# Reshaping a nanobody against a Flavobacterium HPF/RaiA protein

The target is an HPF/RaiA family ribosome-associated protein from an unclassified Flavobacterium.

Target sequence: MEIITQFVRTNKNNTAQKLVTEKLELITKHFDWVIRANVIFKEDKVTYGKGKICEIILSCPGVLLFASADNESFEVAIAESIRDLEIQLHKRKSELQTF

Starting nanobody, numbered sequentially rather than by an antibody scheme: DVQLVESGGGLVQAGGSLRVSCAASGRSFDRLAMGWFRQAPGKEREFVAAIAGPNSLTYYADSVKGRFTISRDSAKNTVYLQMNSLKPEDTAVYYCAARPETGELRYNDPSDYDYWGQGTQVTVSS

Predicted starting complex, target first:
Amino acid sequence: MEIITQFVRTNKNNTAQKLVTEKLELITKHFDWVIRANVIFKEDKVTYGKGKICEIILSCPGVLLFASADNESFEVAIAESIRDLEIQLHKRKSELQTF
Amino acid sequence: DVQLVESGGGLVQAGGSLRVSCAASGRSFDRLAMGWFRQAPGKEREFVAAIAGPNSLTYYADSVKGRFTISRDSAKNTVYLQMNSLKPEDTAVYYCAARPETGELRYNDPSDYDYWGQGTQVTVSS
């Protein structure tokens, strides 16, 4: 699976890039129909320390799966987006197996 | 709260080229995925192309792959469909469609789109 990572209006973060890559490879291990992941890291300056955004788009045959999270750190935003995608992946797999 | 207006349709000879445009106006909280669908007389509306995501991911029906190109000018909120090597079987009303980029997007399913334009006629003569 191809994984493409971008940092938009924020500094590159090699730790975040490595973490999201490892998590994506792990959660997609059993979903060989996932073609590509696009990961976008953004930073938005907000009150209360939130503003680290991780958006992930999975390209699958006939469908795109979108997840996004905004949190105090990229690490937490990654975890939230990955959890969302894991739920969507299992739902999609169940739909494909039924038909 | 989103309106879509297509333009650029017309009559063209087989082998020719045409570009259709879709201008979006109004507000949406989420970024919009956008697509082109077409409907020939007596047929069901079919998927042509879609563009989605902040890096403009593109998808095409097999029948148009390599001949058609979808693109987006985010500064003008406009999506384009460049149609090359046109064939008589490309004759149809071309519809622009849009939906929010959230959750699961079935980009080739017209029932998955919330907003639709009125269509623009493309006629390819042999």

All structures and outcomes here are computed predictions, not laboratory measurements.

## 1. E104→T

Swapping E104→T in the nanobody's CDR3 leaves predicted affinity about the same, so the starting sequence remains the working design. Threonine still rests against target V63 and L65, trading a salt bridge with target R92 for hydrogen bonds to Q88. It also removes a negative charge beside target E95, so gains and losses may cancel.

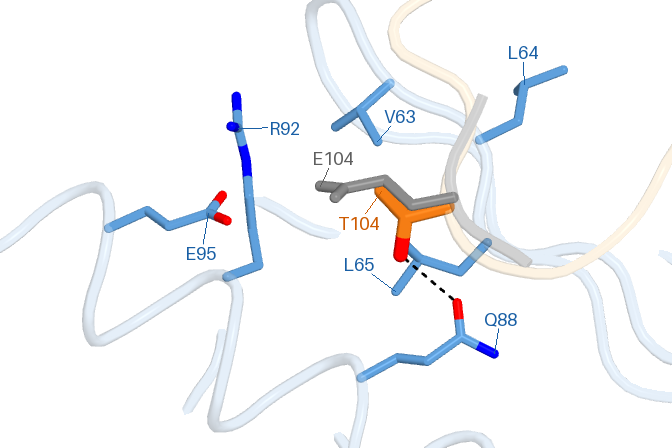
E104→T, with the old side chain gray, the new one orange, and target residues including Q88, R92 and E95 blue. Throughout, dashed lines are the polar contacts of just the one model drawn; the description keeps to bonds found in a majority of the models.

## 2. G103→R and L105→I

The mutant with G103→R and L105→I is a poorer predicted binder and is dropped. Both positions keep their backbone hydrogen bonds, and arginine adds a salt bridge to target D84. However, isoleucine leans on target L64 instead of F66, and binder E104 loses its bridge to target R92. Either swap could be responsible.

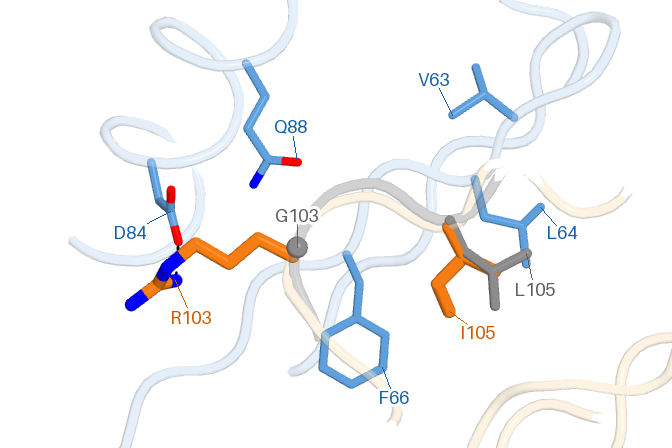
G103→R and L105→I beside target L64, F66 and D84.

## 3. Y107→F

Y107→F makes little difference to predicted binding and is not kept. Removing the hydroxyl costs a hydrogen bond to the backbone of target G62, but the ring still lies against G62 and V63. The ring seems to be the useful part.

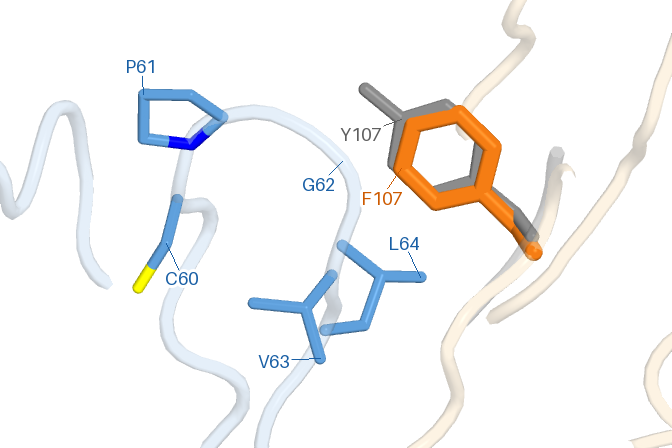
Y107→F beside target G62 and V63.

## 4. L57→G

In CDR2, L57→G is predicted to impair binding severely, so leucine stays. It only grazes target R36, N38, I57 and S59, and the mutant cannot be placed reliably on the target, so contacts do not explain the loss. Glycine's flexibility may unsettle the loop.

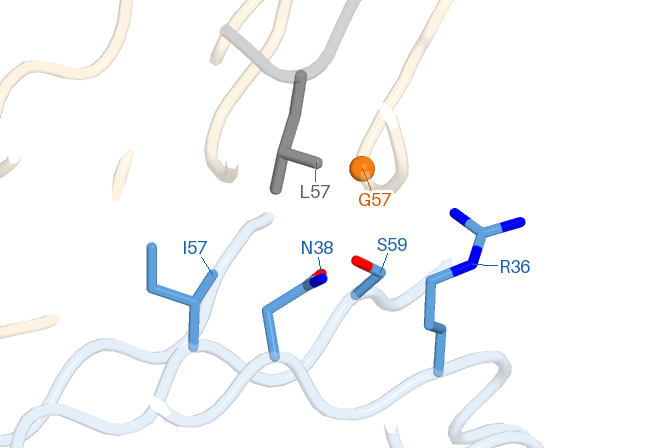
L57→G near target R36, N38, I57 and S59.

## 5. L105→F

With L105→F, predicted affinity is higher, and this mutant becomes the working design. Phenylalanine preserves the backbone hydrogen bond to target L64 and packs against both L64 and F66, where leucine covered only F66. The broader ring probably suits this hydrophobic patch. Binder R106 also settles against target V63.

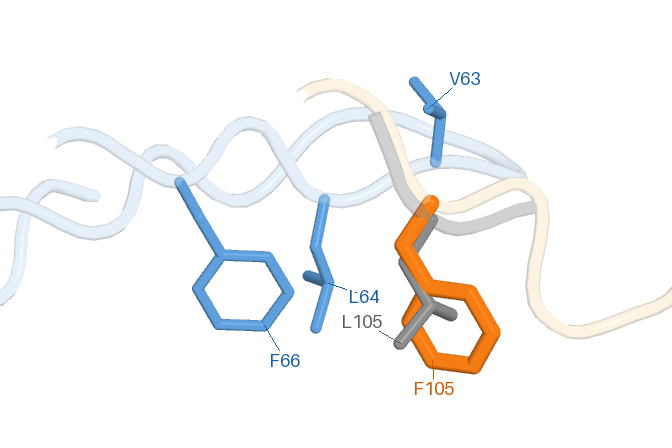
L105→F beside target V63, L64 and F66.

## 6. E101→G and E104→Y

Together, E101→G and E104→Y lower predicted affinity, and neither is kept. Tyrosine spreads across the target helix at Q88, K91, R92 and E95 and hydrogen-bonds to E95, but gives up the R92 salt bridge. Meanwhile, glycine scarcely reaches target F66, and binder F105 slips off it. A wider footprint in one place need not repay losses in another.

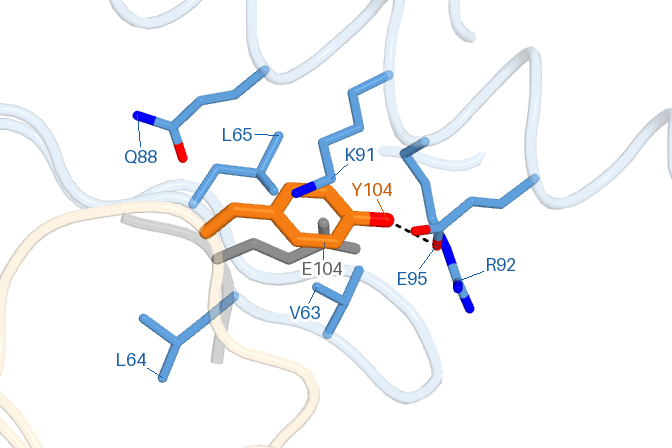
E104→Y beside target Q88, K91, R92 and E95.

## 7. E101→M

E101→M gives a poorer predicted binder, so glutamate remains. Methionine sits against target F66 just as glutamate does, yet binder F105 again loses its contact there. That indirect loss may outweigh new contacts from binder N55 to target I40 and from binder Y59 to target S59.

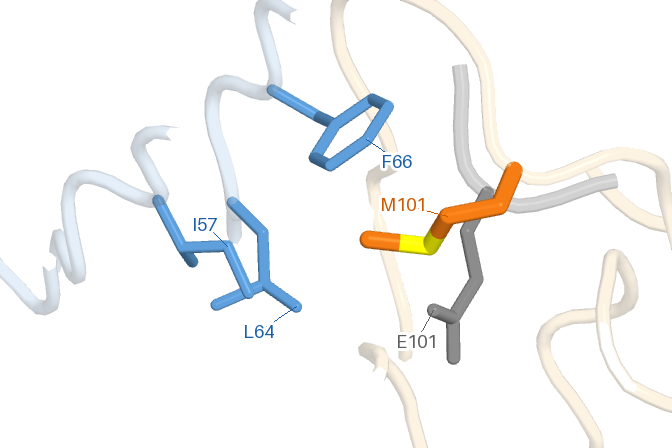
E101→M near target I57, L64 and F66.

## 8. T102→R and Y107→W

The pair T102→R and Y107→W is predicted to improve binding, and both join the working design. Arginine, like threonine, only brushes target F66. Tryptophan gives up tyrosine's hydrogen bond but lays a larger ring over target G62 and V63, while binder L57 gains contact with target L64. Better hydrophobic coverage is a plausible cause, though neither swap is tested alone.

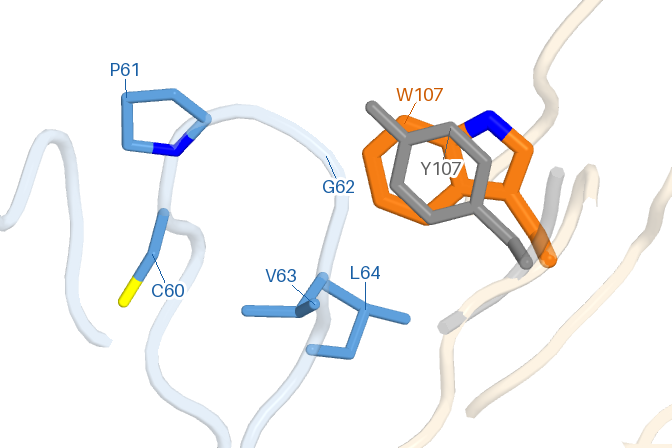
Y107→W beside target G62 and V63.

## 9. P54→F and N55→V

Predicted affinity is higher with P54→F and N55→V, and both are carried forward. Proline touches target I40 and I57, whereas phenylalanine also extends over N38, V39 and E55 on the target's strands. Valine loses asparagine's hydrogen bond to target Q6 and makes little contact. The ring's wider reach is an attractive explanation, but the gain belongs to the pair.

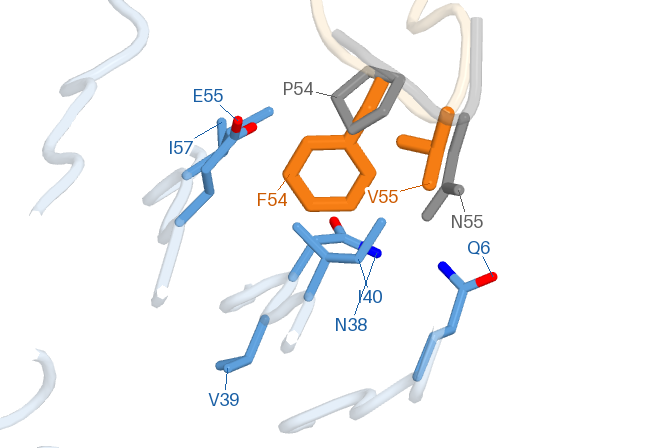
P54→F and N55→V near target Q6, N38, I40 and I57.

## 10. F54→W and L57→I

Combining F54→W with L57→I leaves predicted binding essentially unchanged, and the working design stands. Tryptophan covers the same target residues as phenylalanine and adds a hydrogen bond to target Q6, while isoleucine maintains the contact with target L64. Both sites appear to tolerate similar hydrophobic side chains.

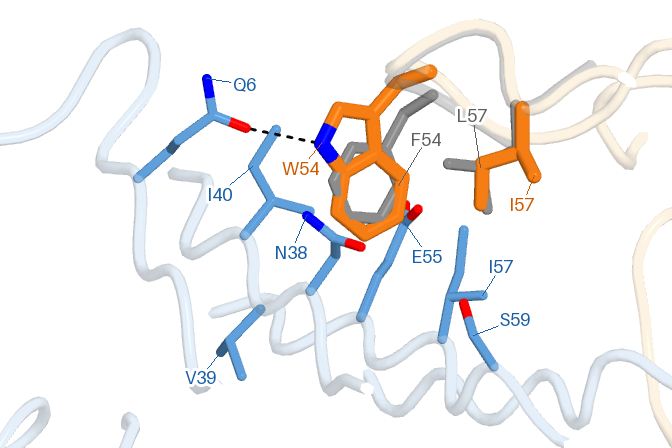
F54→W and L57→I near target Q6, I40, I57 and S59.

## 11. E101→G and W107→Y

The mutant carrying E101→G and W107→Y is a much poorer predicted binder and is discarded. Glycine nearly loses touch with target F66, and tyrosine meets target G62 and L64 rather than G62 and V63. Farther away, binder F54 shifts its contacts and binder R31 loses its salt bridge to target E55. These CDR3 swaps seem to disturb how the other loops sit.

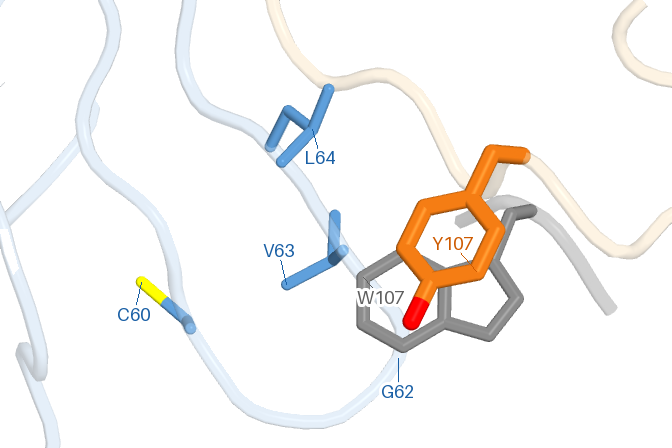
W107→Y beside target G62, V63 and L64.

## 12. G103→S

G103→S lowers predicted affinity sharply, so glycine stays. The backbone hydrogen bond to target F66 survives, but binder E104 loses its salt bridge to target R92. That alone hardly explains the drop, since mutant 1 gives up the same bridge without harm. Perhaps the loop prefers a backbone shape that glycine adopts most easily.

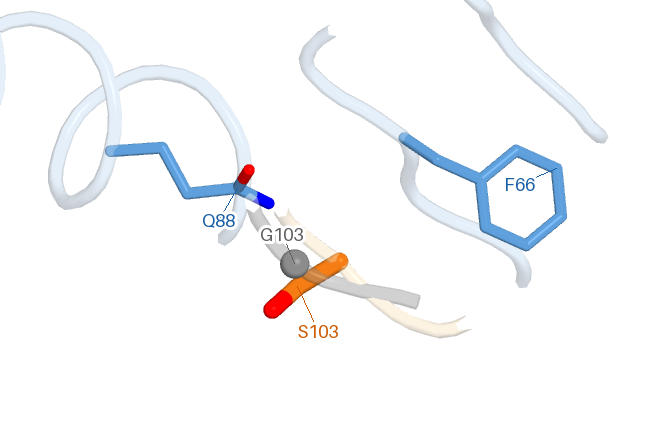
G103→S near target F66 and Q88.

## 13. A52→D and F54→L

Introducing A52→D and F54→L is predicted to impair binding, and both are dropped. Aspartate presses a charge against hydrophobic target L64, which alanine hardly reaches. Leucine gains target F66 but lets go of N38 and V39, and binder F105 loses its own hold on target F66. The misplaced charge, the missing ring or both could be costly.

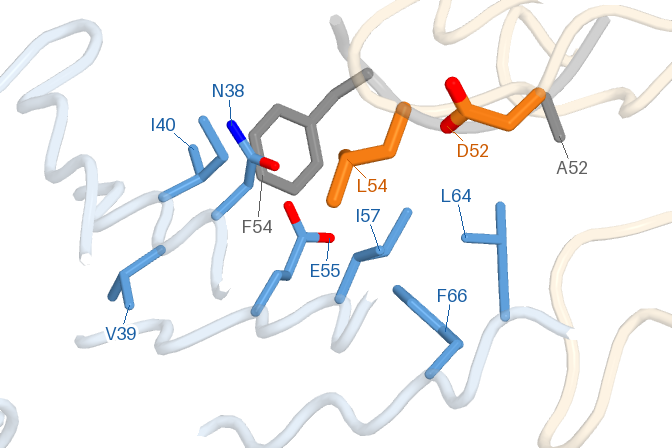
A52→D and F54→L near target N38, I40, L64 and F66.

## 14. G103→N and F105→N

With G103→N and F105→N, predicted affinity is far lower, and the mutant is set aside. No dependable bound structure emerges, so its contacts cannot be read. In the working design, these positions bond to the backbone of target F66 and L64. Replacing both the glycine and the hydrophobic ring with polar side chains may undermine that pairing.

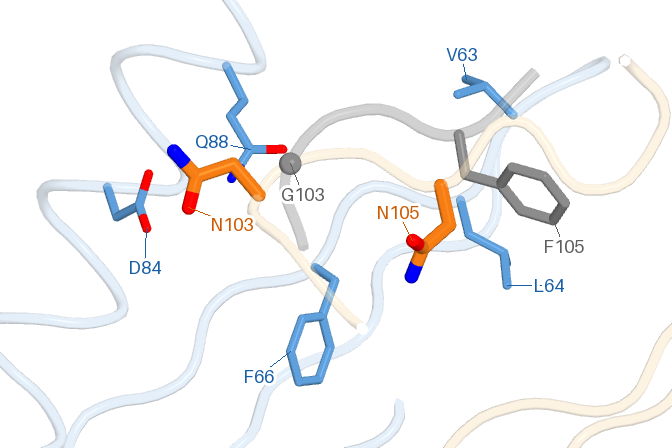
G103→N and F105→N near target V63, L64 and F66.

## 15. A52→P and E104→P

A52→P plus E104→P makes a much poorer predicted binder, and neither is adopted. Binder P52 reaches target L64, but binder F54 loses target N38, V39 and I40. Binder P104 retains only target L65, giving up V63, Q88 and R92. Proline restricts the backbone and lacks an amide hydrogen, so it could distort either loop.

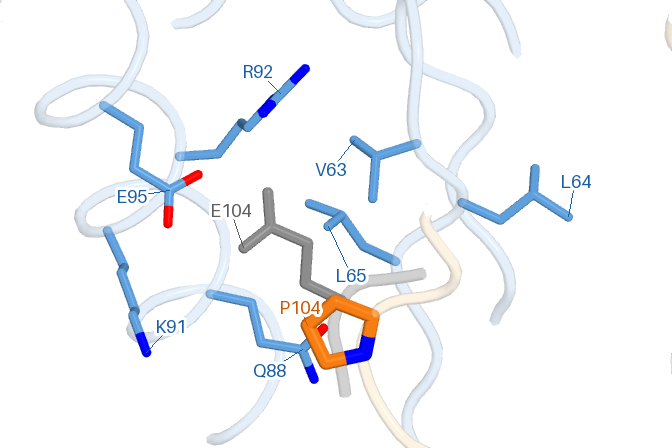
E104→P beside target V63, L65, Q88 and R92.

## 16. R31→S and E101→D

Predicted affinity is lower after R31→S and E101→D, so the working design is unchanged. Serine in CDR1 makes no lasting contact, removing the salt bridge to target E55 along with a possible repulsion from target K42. Aspartate still meets target F66. The lost bridge is the visible suspect, although shortening binder residue 101 may also matter.

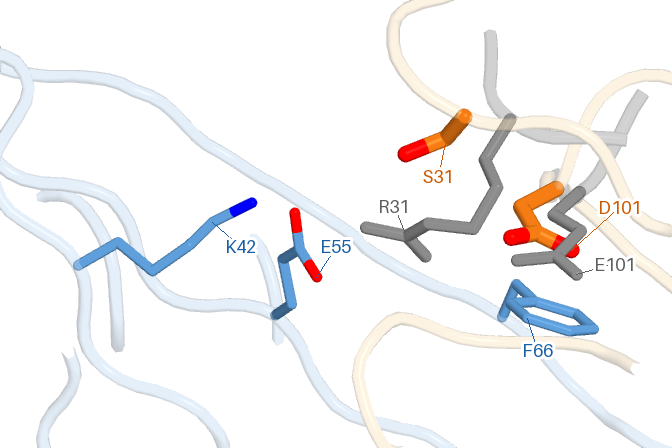
R31→S and E101→D near target K42, E55 and F66.

## 17. E101→D and F105→H

Pairing E101→D with F105→H is predicted to impair binding greatly, and the mutant is rejected. Aspartate again keeps contact with target F66. Histidine retains the backbone bond and packing at target L64 but no longer covers F66. Its smaller, more polar ring probably suits this patch less well, though aspartate may share the blame.

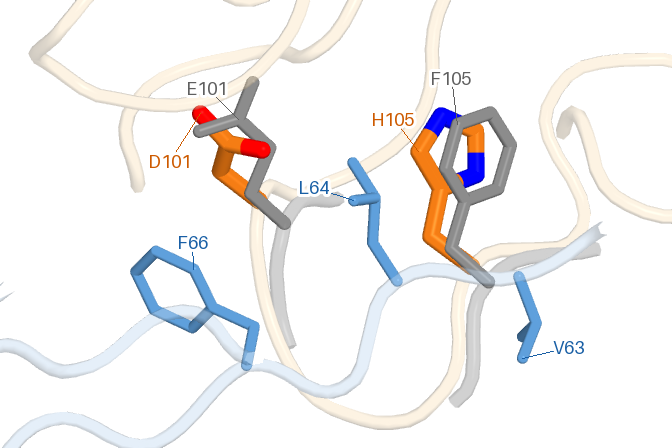
E101→D and F105→H beside target V63, L64 and F66.

## 18. L57→E and F105→M

L57→E with F105→M yields a poorer predicted binder and is not kept. Glutamate exchanges hydrophobic contact with target L64 for a salt bridge to R36 and a hydrogen bond to S59, while methionine keeps phenylalanine's partners. The new polar bonds may not repay the cost of shedding water, or flexible methionine may fit less snugly than a ring.

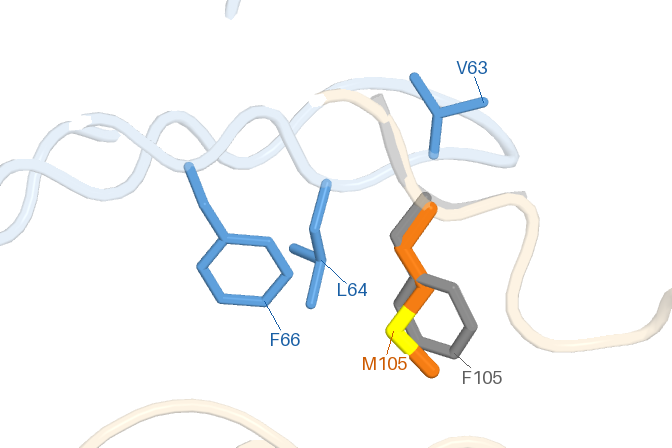
F105→M beside target V63, L64 and F66.

## What this target wants from a binder

The best design is mutant 9, a far better predicted binder than the start. It carries P54→F, N55→V, T102→R, L105→F and Y107→W.

Final sequence: DVQLVESGGGLVQAGGSLRVSCAASGRSFDRLAMGWFRQAPGKEREFVAAIAGFVSLTYYADSVKGRFTISRDSAKNTVYLQMNSLKPEDTAVYYCAARPERGEFRWNDPSDYDYWGQGTQVTVSS

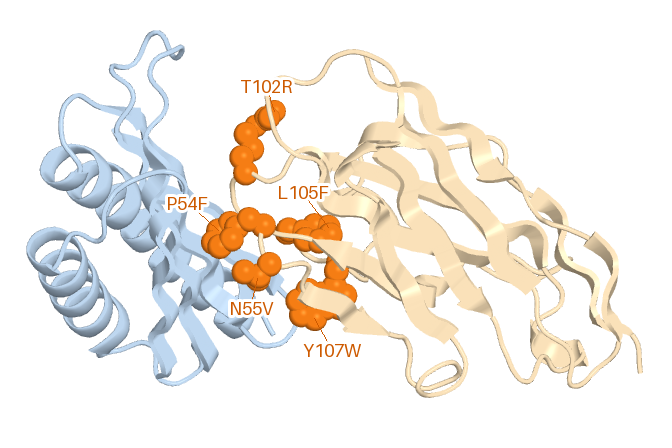
The final complex, with the target pale blue, the binder pale orange, and side chains that differ from the start as orange spheres.

The predictions favor a CDR3 that pairs backbone to backbone with a target strand, binder G103 with target F66 and binder F105 with target L64, while covering the nearby hydrophobic side chains. Single swaps support glycine at 103, phenylalanine over leucine at 105, and glutamate over methionine at 101. Position 107 suits an aromatic ring over target G62 and V63, with tryptophan favored alongside binder R102. Position 104, facing the target helix, accepts glutamate or threonine.

In the other loops, the predictions lean toward a large aromatic at 54 over target I40 and I57, a branched hydrophobic residue at 57, and arginine at 31 opposite target E55, though this evidence comes mostly from paired swaps. Binder Y59 also rests on target L64 but is never varied.

The clearest things to avoid are serine at 103 and glycine at 57. Paired swaps also argue against polar residues at 105, shorter ones at 101, prolines at 52 and 104, and acidic residues beside target L64. An added salt bridge or hydrogen bond is no guarantee of higher predicted affinity here, whereas every predicted gain comes with a larger aromatic surface against the target.